Engineer: The target is a barstar (barnase inhibitor) domain-containing protein from Enterococcaceae, and the binder is a 92-residue minibinder.

Target sequence: MKNQLFRIAKSEKEVIKNDMYNRGYFVVEIDSVILKNYKILMKTMAGKFKFPHVVTNFNSLNDYMTDLDWLDNKVGYTIFINKFHEISCVSYDESIRIAESSFCGMMRWLYYWEEEITKVTGYWDEESRTFSGGLSPKRFNIYLVD

Starting binder, our first parent sequence: MKVTYTKGDFQAVVTEEEVTPTRAVYLVEVKKLEGGEFKTIAPVYLNLPRESEEEARKLLEKLAKRAVELALAVFDKGRFNRGALAMALLPN

In silico complex, binder last:
């Protein structure tokens, strides 16, 4: 299973979004401009994903975004980032600033739900000499909407 | 389809995968020369529109060059990672 970063046209969004809803995904929409401000990003993610506690730093944000158990969703998660053209970067310096404030974290969540979750939630059983207990990957896709 | 671009100690290999009439998945692998061998330091998958083979080839070349140029600019500053790469590869 591969989680993906999509770039789509505005005209494609509603069809894709409705399909995700109908398949049982937890769907969130955010505006791209919030990616420029980490404090706004934390508040927005806490609200959209219904965090059980207030978030004030990167580690807490990442802990909640790699848990999501309170949502009780068995299917997966989808994030739409609207108006992406408003932050798409002209320079490498601006790209790095936006990445460091927000996008690196979001891509880390995408890869966590695909690649890391099984390893970090499992354990080595010395008696059976097997790796066990690891949670299965979940779909976590990000759609950049122009 | 696959494109390779090398400059200095960095190389990008971009592979077009899972092609449909309107989209494709692009695997962008940035590699660094270490001990005489290019070793992958960051892979990124991008699902992007695809209009034609000719435009896709131009896109692969652009992605490869931009990935290496980012690494050249920021790797020694400790600011190169999969998120920075993904963001830098998504132009206007």
């Amino acid at each position: 299973m591969k989680n993906q970063l999509f770039r789509i046209a505005k005209s494609e969004k509603e069809v894709i979004k409705n399909d995700m809803y109908n398949r049982g995904y937890f769907v969130v929409e955010i505006d791209s401009v919030i990616l420029k401000n980490y404090k706004i990003l934390m508040k927005t993610m806490a609200g959209k994903f219904k965090f059980p506690h207030v978030v004030t730093n990167f580690n807490s944000l990442n802990d909640y975004m790699t848990d999501l158990d309170w949502l009780d969703n068995k299917v997966g998660y989808t994030i739409f980032i609207n108006k992406f053209h408003e932050i798409s970067c002209v320079s490498y310096d601006e790209s790095i600033r936006i990445a460091e404030s927000s996008f690196c974290g979001m891509m880390r969540w995408l890869y966590y739900w695909e690649e890391e979750i099984t390893k970090v939630t499992g354990y080595w059983d010395e008696e059976s000499r097997t790796f066990s207990g690891g949670l299965s990957p979940k779909r976590f896709n990000i759609y950049l909407v122009d | 389809m696959k494109v390779t671009y090398t400059k200095g100690d960095f190389q990008a290999v971009v592979t077009e995968e899972e092609v449909t009439p309107t989209r494709a998945v692009y695997l962008v692998e940035v590699k660094k020369l270490e001990g005489g061998e290019f070793k992958t330091i960051a892979p990124v998958y991008l699902n992007l529109p695809r209009e034609s083979e000719e435009e896709a080839r131009k896109l692969l070349e652009k992605l490869a060059k931009r990935a290496v140029e980012l690494a050249l600019a920021v790797f020694d500053k400790g600011r190169f990672n999969r998120g920075a790469l993904a963001m830098a590869l998504l132009p206007n």

Analyst: Nothing here was tested at the bench; the structures and every effect on binding are a model's predictions.

Engineer: The first step makes two mutations: R to N at position 66 in helix 1, and M to F at position 87 in helix 2. Relative to the parent sequence, is this variant predicted to be a tighter or a looser binder?

Analyst: Looser, by prediction, so the parent sequence stands. The binder's R66 packs against target Y92, while N66 makes no lasting contact, and nearby E69 loses its hold on Y92 too. F87 still covers target F84, S95, I98 and F103, trading C89 for A99. The shorter asparagine probably can't reach Y92, but the mutations came together, so neither can be blamed alone.

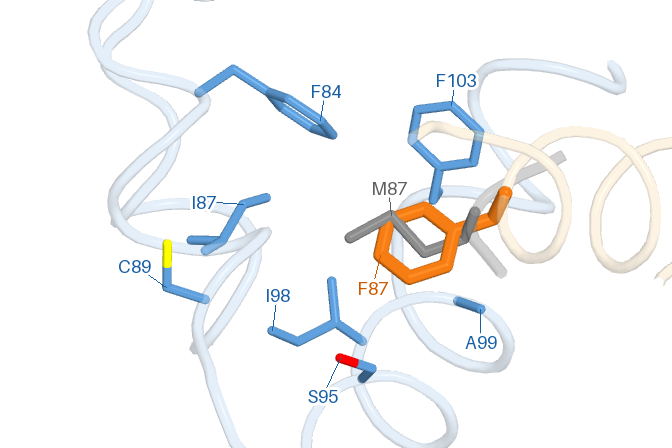
M to F at position 87, with the old side chain in gray, the new one in orange and target residues including F84, S95, I98 and F103 in blue. In every panel, a dashed line is a polar contact in that particular model; the text counts only contacts that most of the models share.

Engineer: Next, S to P at position 52, in a loop, and M to Y at position 87. Does the pair strengthen predicted binding to the target?

Analyst: No, predicted binding stays about the same, and the parent sequence is kept. Position 52 has no steady target contact with either residue. M87 packs on target F84, C89, S95, I98 and F103; Y87 keeps only F103 and adds E100. Elsewhere, binder R82 gains a salt bridge with target E114, while E69 loses its H-bond to Y92. These gains and losses may roughly cancel.

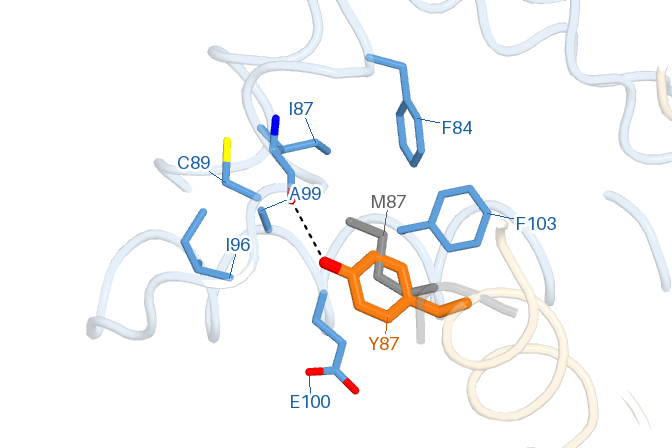
M to Y at position 87, with target residues including F84, I98's neighbour A99, E100 and F103.

Engineer: Now N to S at position 47 in strand 4, with M to L at position 87. Keep or toss, going by predicted binding?

Analyst: Toss; binding is predicted to worsen. S47 keeps the backbone pairing with target L5 and R7 and the packing on F6, but loses N47's H-bond to target Q4. L87 touches only I98 of the residues M87 covered. Both positions lose contact, which plausibly explains the drop, though not how much each contributes.

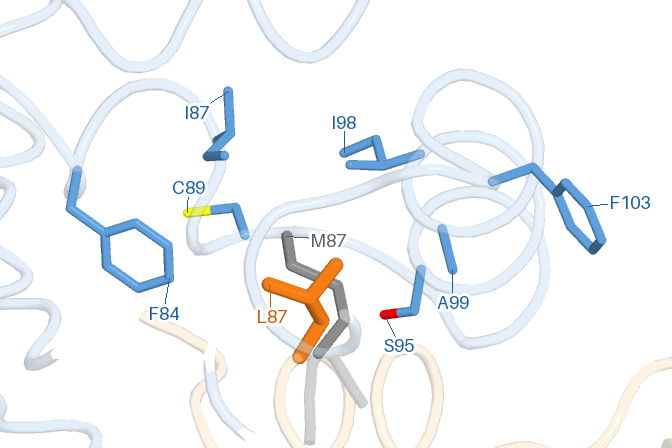
M to L at position 87, with target residues including F84, C89, S95, I98 and F103.

Engineer: The next step sits in helix 2: R to W at position 82 and L to I at position 89. Tighter or looser than the parent sequence?

Analyst: Tighter, the model predicts, and both mutations carry forward into a new parent sequence. R82 packs on target Y111 and forms a salt bridge with E115. W82 gives up that charge pair and packs on M107 and R108 instead. Binder strand 4 also settles in: P43 meets Y111, V44 meets M107 and Y45 meets Q4. Position 89 has no steady target contact before or after, so the large aromatic tryptophan is the likelier source of the gain, though it wasn't tried alone.

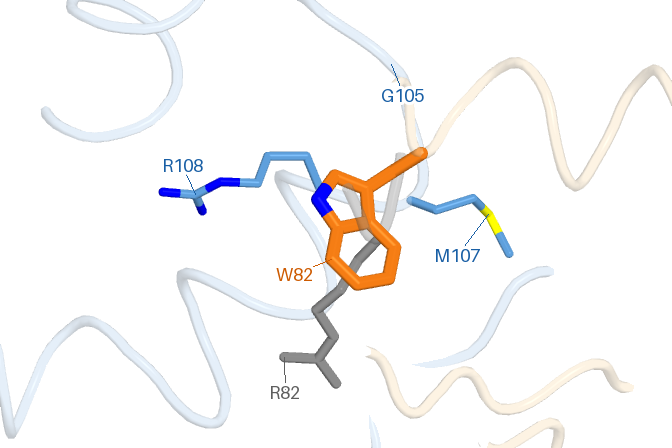
R to W at position 82, with target residues G105, M107 and R108.

Engineer: On that new parent, L to G at position 48 in strand 4 and A to P at position 84 in helix 2. Does this strengthen predicted binding?

Analyst: No, binding is predicted to get weaker, and the parent sequence is unchanged. Position 48 only grazes target R7, as leucine or glycine. A84 packs on target A99, and P84 loses that contact. Binder E17 and E18 also lose their salt bridges with target K2. Proline tends to disrupt helices, so it may be the larger problem, but the pair isn't separated.

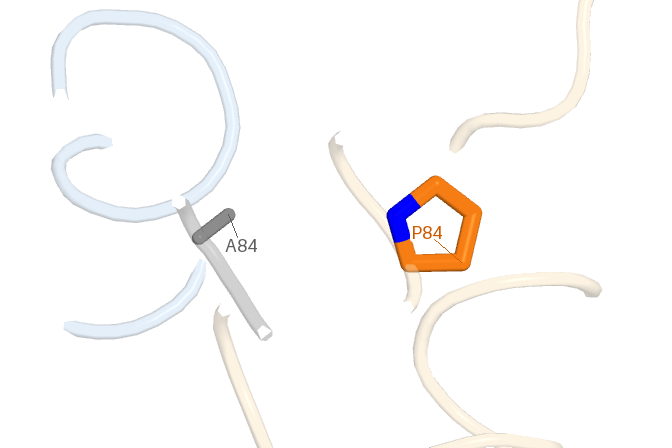
A to P at position 84, where no target residue is close enough to be drawn.

Engineer: Now L to F at position 70 in helix 1 and G to M at position 83 in helix 2. Keep or toss?

Analyst: Keep; predicted binding improves, and both mutations join the parent sequence. L70 packs on target I96, and F70 covers Y92 as well. G83 has only a faint touch on M107, whereas M83 packs on both C104 and M107. Binder R79 gains a salt bridge with target E100, although E17 and E18 lose theirs with K2. Larger apolar side chains probably suit these surfaces better, but the two gains can't be told apart.

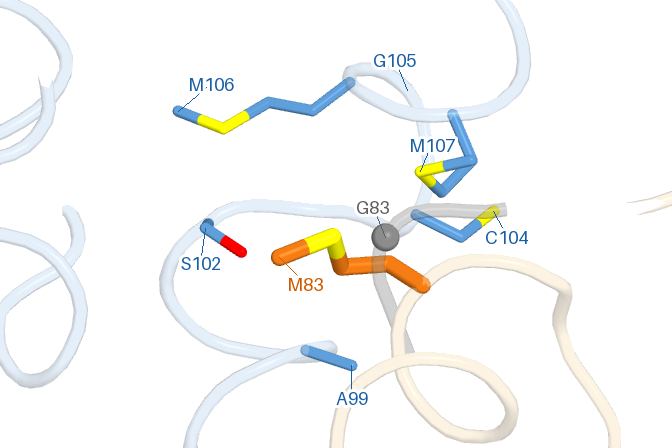
G to M at position 83, with target residues including C104, M106 and M107.

Engineer: At the C-terminal loop, P to M at position 91 and N to V at position 92. Tighter or looser?

Analyst: Much looser, by prediction; the parent sequence stays. P91 makes a backbone H-bond to target R7. M91 loses it and packs on F84, I87 and S88, while V92 packs on C89, where N92 made only light contact. Neighbouring L90 takes over the backbone H-bond to R7 but leaves F84. Away from the loop, P43 loses Y111 and N81 loses C104. The new loop contacts alone would not have suggested so large a drop.

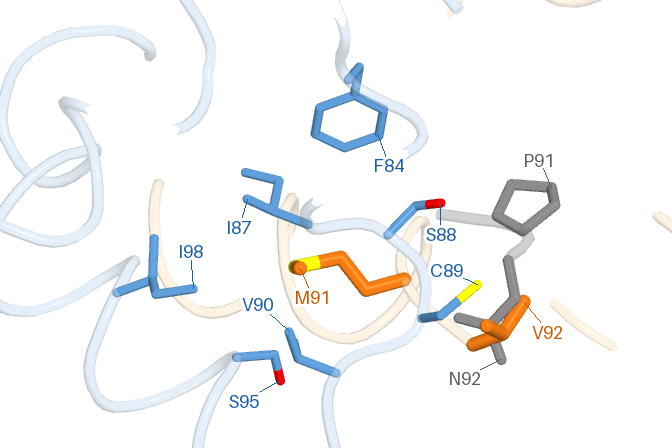
P to M at position 91 and N to V at position 92, with target residues including F84, I87, S88 and C89.

Engineer: Next, R to L at position 79, in the loop before helix 2, and M to F at position 87. Does the pair strengthen predicted binding?

Analyst: No, binding is predicted to get far weaker, so neither mutation is kept. R79 packs on target I96 and forms a salt bridge with E100. L79 rests on E100 but, having no charge, can't pair with it. F87 keeps M87's present contacts, F84 and I98, and adds I87. The lost charge pair is a reasonable suspect, with M87F as a possible accomplice.

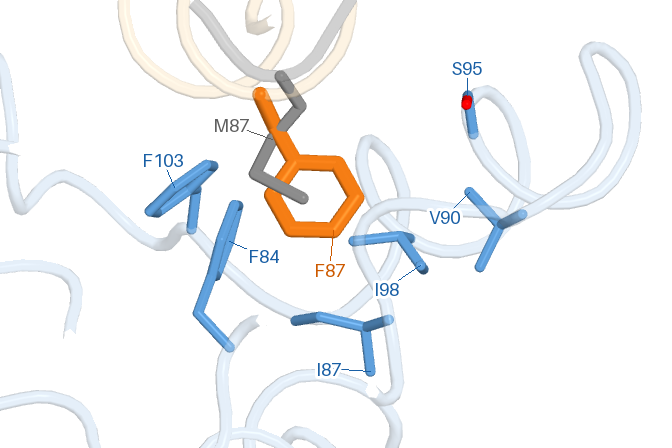
M to F at position 87, with target residues including F84, I87, S95 and I98.

Engineer: In helix 2, W to R at position 82 and M to G at position 83. Keep or toss?

Analyst: Toss; predicted binding worsens greatly. W82 packs on target M107, R108 and Y111. R82 keeps Y111 and regains the salt bridge with E115. G83 is left with only light touches where M83 packs on C104 and M107. Strand 4 loses its contacts from P43 to Y111, V44 to M107 and Y45 to Q4. Losing two large apolar side chains probably costs more than one salt bridge returns.

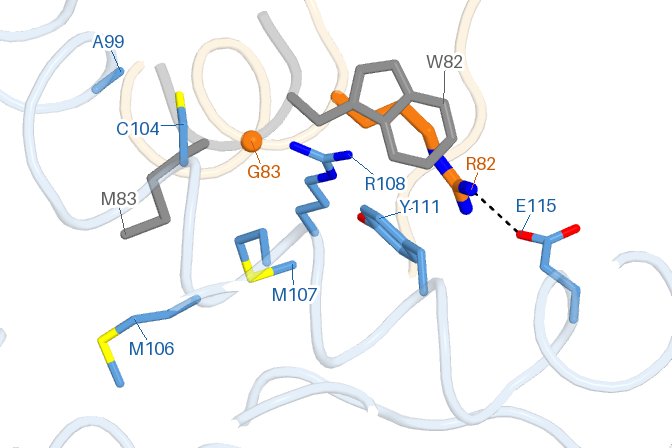
W to R at position 82 and M to G at position 83, with target residues including C104, M107, Y111 and E115.

Engineer: Now V to E at position 25 in strand 3, and E to K at position 61 in helix 1. Tighter or looser?

Analyst: Far looser, the model predicts, and the parent sequence holds. V25 packs on target Q4; E25 still does, and adds an H-bond to it. Position 61 has no steady target contact either way. P43 loses Y111 and N81 loses C104, but the contacts at position 25 look no poorer, so they don't explain the size of the fall.

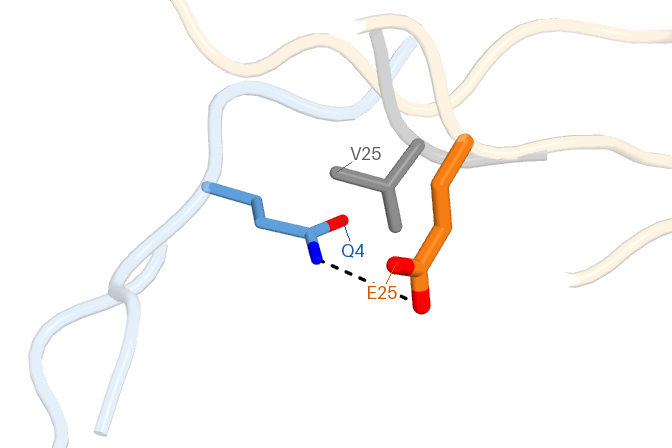
V to E at position 25, with target residue Q4.

Engineer: M to F at position 87 with N to V at position 92. Does this combination strengthen predicted binding?

Analyst: No, it is predicted to weaken binding, and the parent sequence remains. F87 keeps target F84 and I98 and adds I87 and C89. Position 92 touches the target only lightly with either residue. The contacts don't account for the loss: the ring reaches more of the target, yet the prediction is worse.

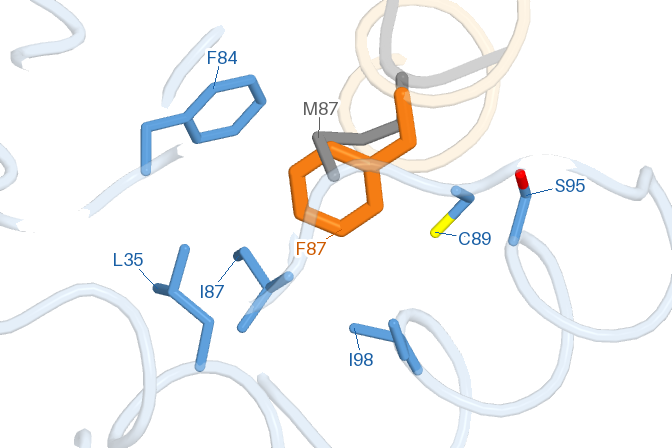
M to F at position 87, with target residues including F84, I87, C89 and I98.

Engineer: V to E at position 25, this time with M to F at position 87. Keep or toss?

Analyst: Toss; binding is predicted to be far worse. E25 forms a salt bridge with target K2 but no longer packs on Q4. F87 spreads over F84, I87, S95, I98, A99 and F103. Meanwhile P43, V44 and Y45 lose their contacts with Y111, M107 and Q4. The loosened strand 4 may outweigh the new contacts, though nothing shows which mutation loosens it.

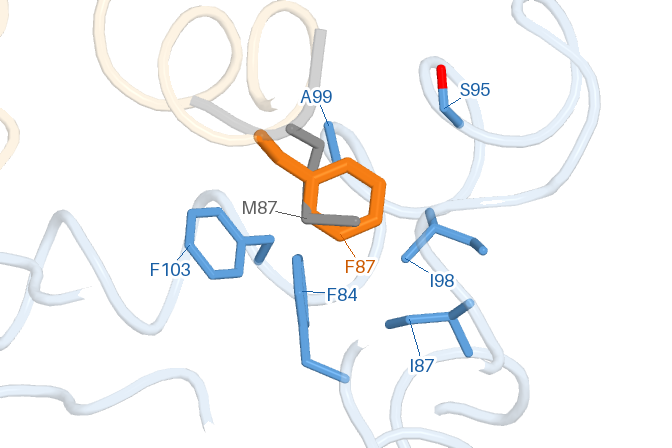
M to F at position 87, with target residues including F84, I87, S95, I98 and F103.

Engineer: V to E at position 25 and N to V at position 92. Tighter or looser than the parent sequence?

Analyst: Far looser, by prediction, so no change is carried forward. E25 gains a salt bridge with target K2 and an H-bond to Q4, while still packing on Q4. V92 loses N92's light touches on R7, S88 and C89. Strand 4 again gives up Y111, M107 and Q4. Opposite charges do meet at K2, but that evidently isn't enough in this model.

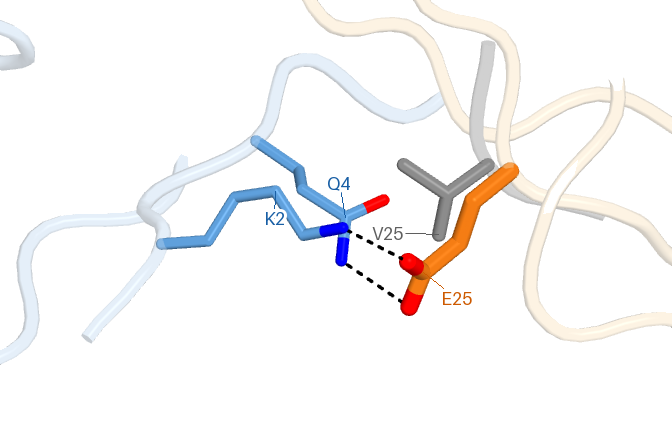
V to E at position 25, with target residues K2 and Q4.

Engineer: M to F at position 87 and P to M at position 91. Does the pair strengthen predicted binding?

Analyst: No, predicted binding gets weaker, and the parent sequence stays. F87 gains I87, S95, A99 and F103 beside F84 and I98. M91 packs on F84 and I87 but loses P91's backbone H-bond to R7. P43, V44 and Y45 also lose their contacts with Y111, M107 and Q4. The extra apolar packing probably fails to repay what is lost elsewhere.

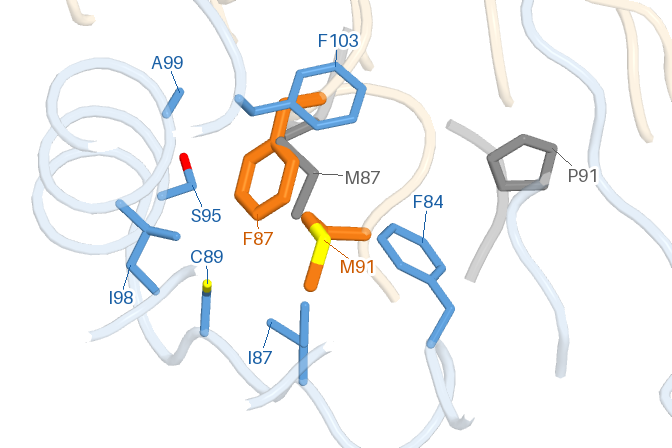
M to F at position 87 and P to M at position 91, with target residues including F84, I87, I98 and F103.

Engineer: Two strand positions next: V to I at position 25 and N to Q at position 47. Keep or toss?

Analyst: Toss; binding is predicted to be far worse. In the parent sequence, V25 packs on target Q4, while N47 H-bonds to Q4, packs on Q4 and F6, and pairs through its backbone with L5 and R7. For the variant, the model can't place the binder reliably, so there are no trustworthy new contacts to compare. The cause stays open, and so does each mutation's share.

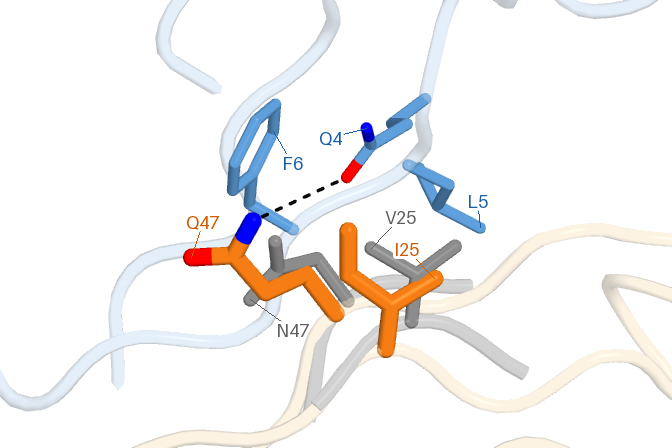
V to I at position 25 and N to Q at position 47, with target residues Q4, L5 and F6.

Engineer: E to I at position 18, in a loop, and W to Y at position 82. Tighter or looser?

Analyst: Much looser, the model predicts; the parent sequence is kept. E18 packs on target M1, and I18 has no steady contact. Y82 keeps M107 and Y111 but loses R108, and P43 and V44 let go of Y111 and M107. Tyrosine is aromatic too, but smaller than tryptophan, so it may fill this area less well. The loss at position 18 could also contribute.

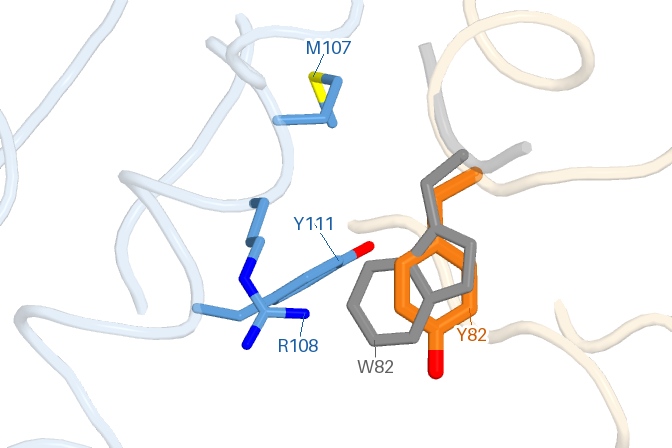
W to Y at position 82, with target residues M107, R108 and Y111.

Engineer: E to K at position 69 in helix 1, and M to H at position 87. Does that strengthen predicted binding?

Analyst: No, binding is predicted to weaken, and the parent sequence stands. K69 packs on target Y92, which E69 only grazes. H87 packs on S95 and loses F84 and I98, and V44 loses M107. Histidine is more polar than methionine, so it is probably a poorer match for F84 and I98. The gain at Y92 doesn't rescue the pair.

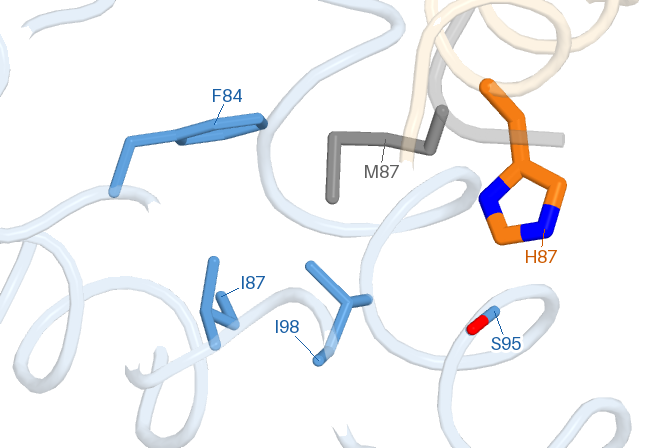
M to H at position 87, with target residues F84, I87, S95 and I98.

Engineer: P to N at position 49 in strand 4, and N to V at position 81, in the loop before helix 2. Keep or toss?

Analyst: Either; predicted binding is about unchanged, so the parent sequence stays. P49's faint touch on R7 disappears, as does N81's packing on C104. The binder shifts on the target: M83 moves from M107 to E100, and A86 picks up A99 and F103, while V44 loses M107 and F70 loses I96. The new contacts may offset the old ones.

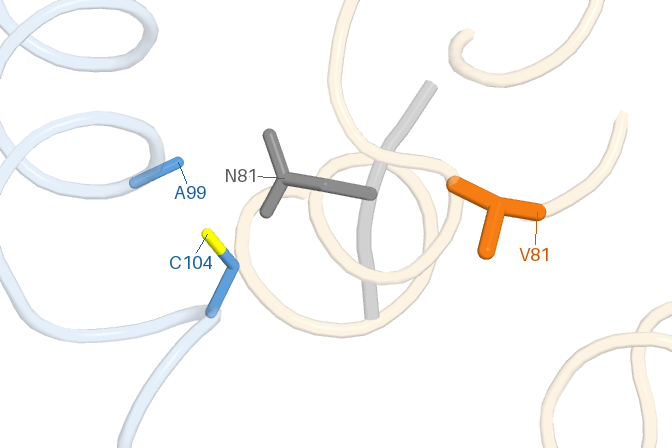
N to V at position 81, with target residues A99 and C104.

Engineer: Which sequence comes out best overall?

Analyst: The parent sequence carrying R82W, L89I, L70F and G83M. It is predicted to bind far better than the starting design.

Best design: MKVTYTKGDFQAVVTEEEVTPTRAVYLVEVKKLEGGEFKTIAPVYLNLPRESEEEARKLLEKLAKRAVEFALAVFDKGRFNWMALAMAILPN

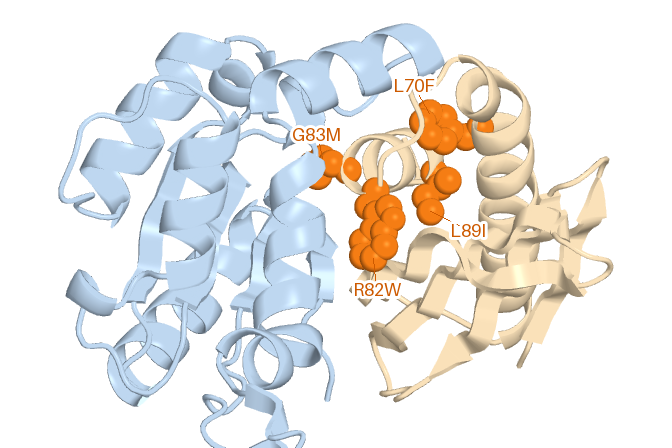
The whole complex, with the target in pale blue, the binder in pale orange and the side chains that differ from the start as orange spheres.

Engineer: So what does this target want from a binder?

Analyst: The predictions favor large apolar side chains on the two helices. At position 82, tryptophan against target M107, R108 and Y111 is favored over arginine or tyrosine. Methionine at 83 suits C104 and M107, and phenylalanine at 70 suits Y92 and I96. Those gains came in pairs, so individual credit stays uncertain.

At position 87, keep methionine against F84 and I98. Phenylalanine, leucine and histidine appear only in weaker variants, and tyrosine merely breaks even, always alongside another mutation. More contact there doesn't mean better predicted binding.

Along the strands, keep a small apolar valine at 25. Glutamate there goes with a large loss every time, including beside a mutation that touches nothing. N47 holds Q4 and pairs with L5 and R7; both variants that change it do worse. R23, which H-bonds to R7's backbone and forms a salt bridge with E12, was never varied, so its importance is only inferred.

In the loops, keep R79 for its charge pairing with E100, and P91 and N92 near R7, though their replacements were never tested alone. Avoid proline at 84 within helix 2. Positions 49, 52 and 81 look more tolerant. Above all, be wary of trading away the contacts of P43, V44 and Y45 for one new salt bridge or a larger side chain elsewhere.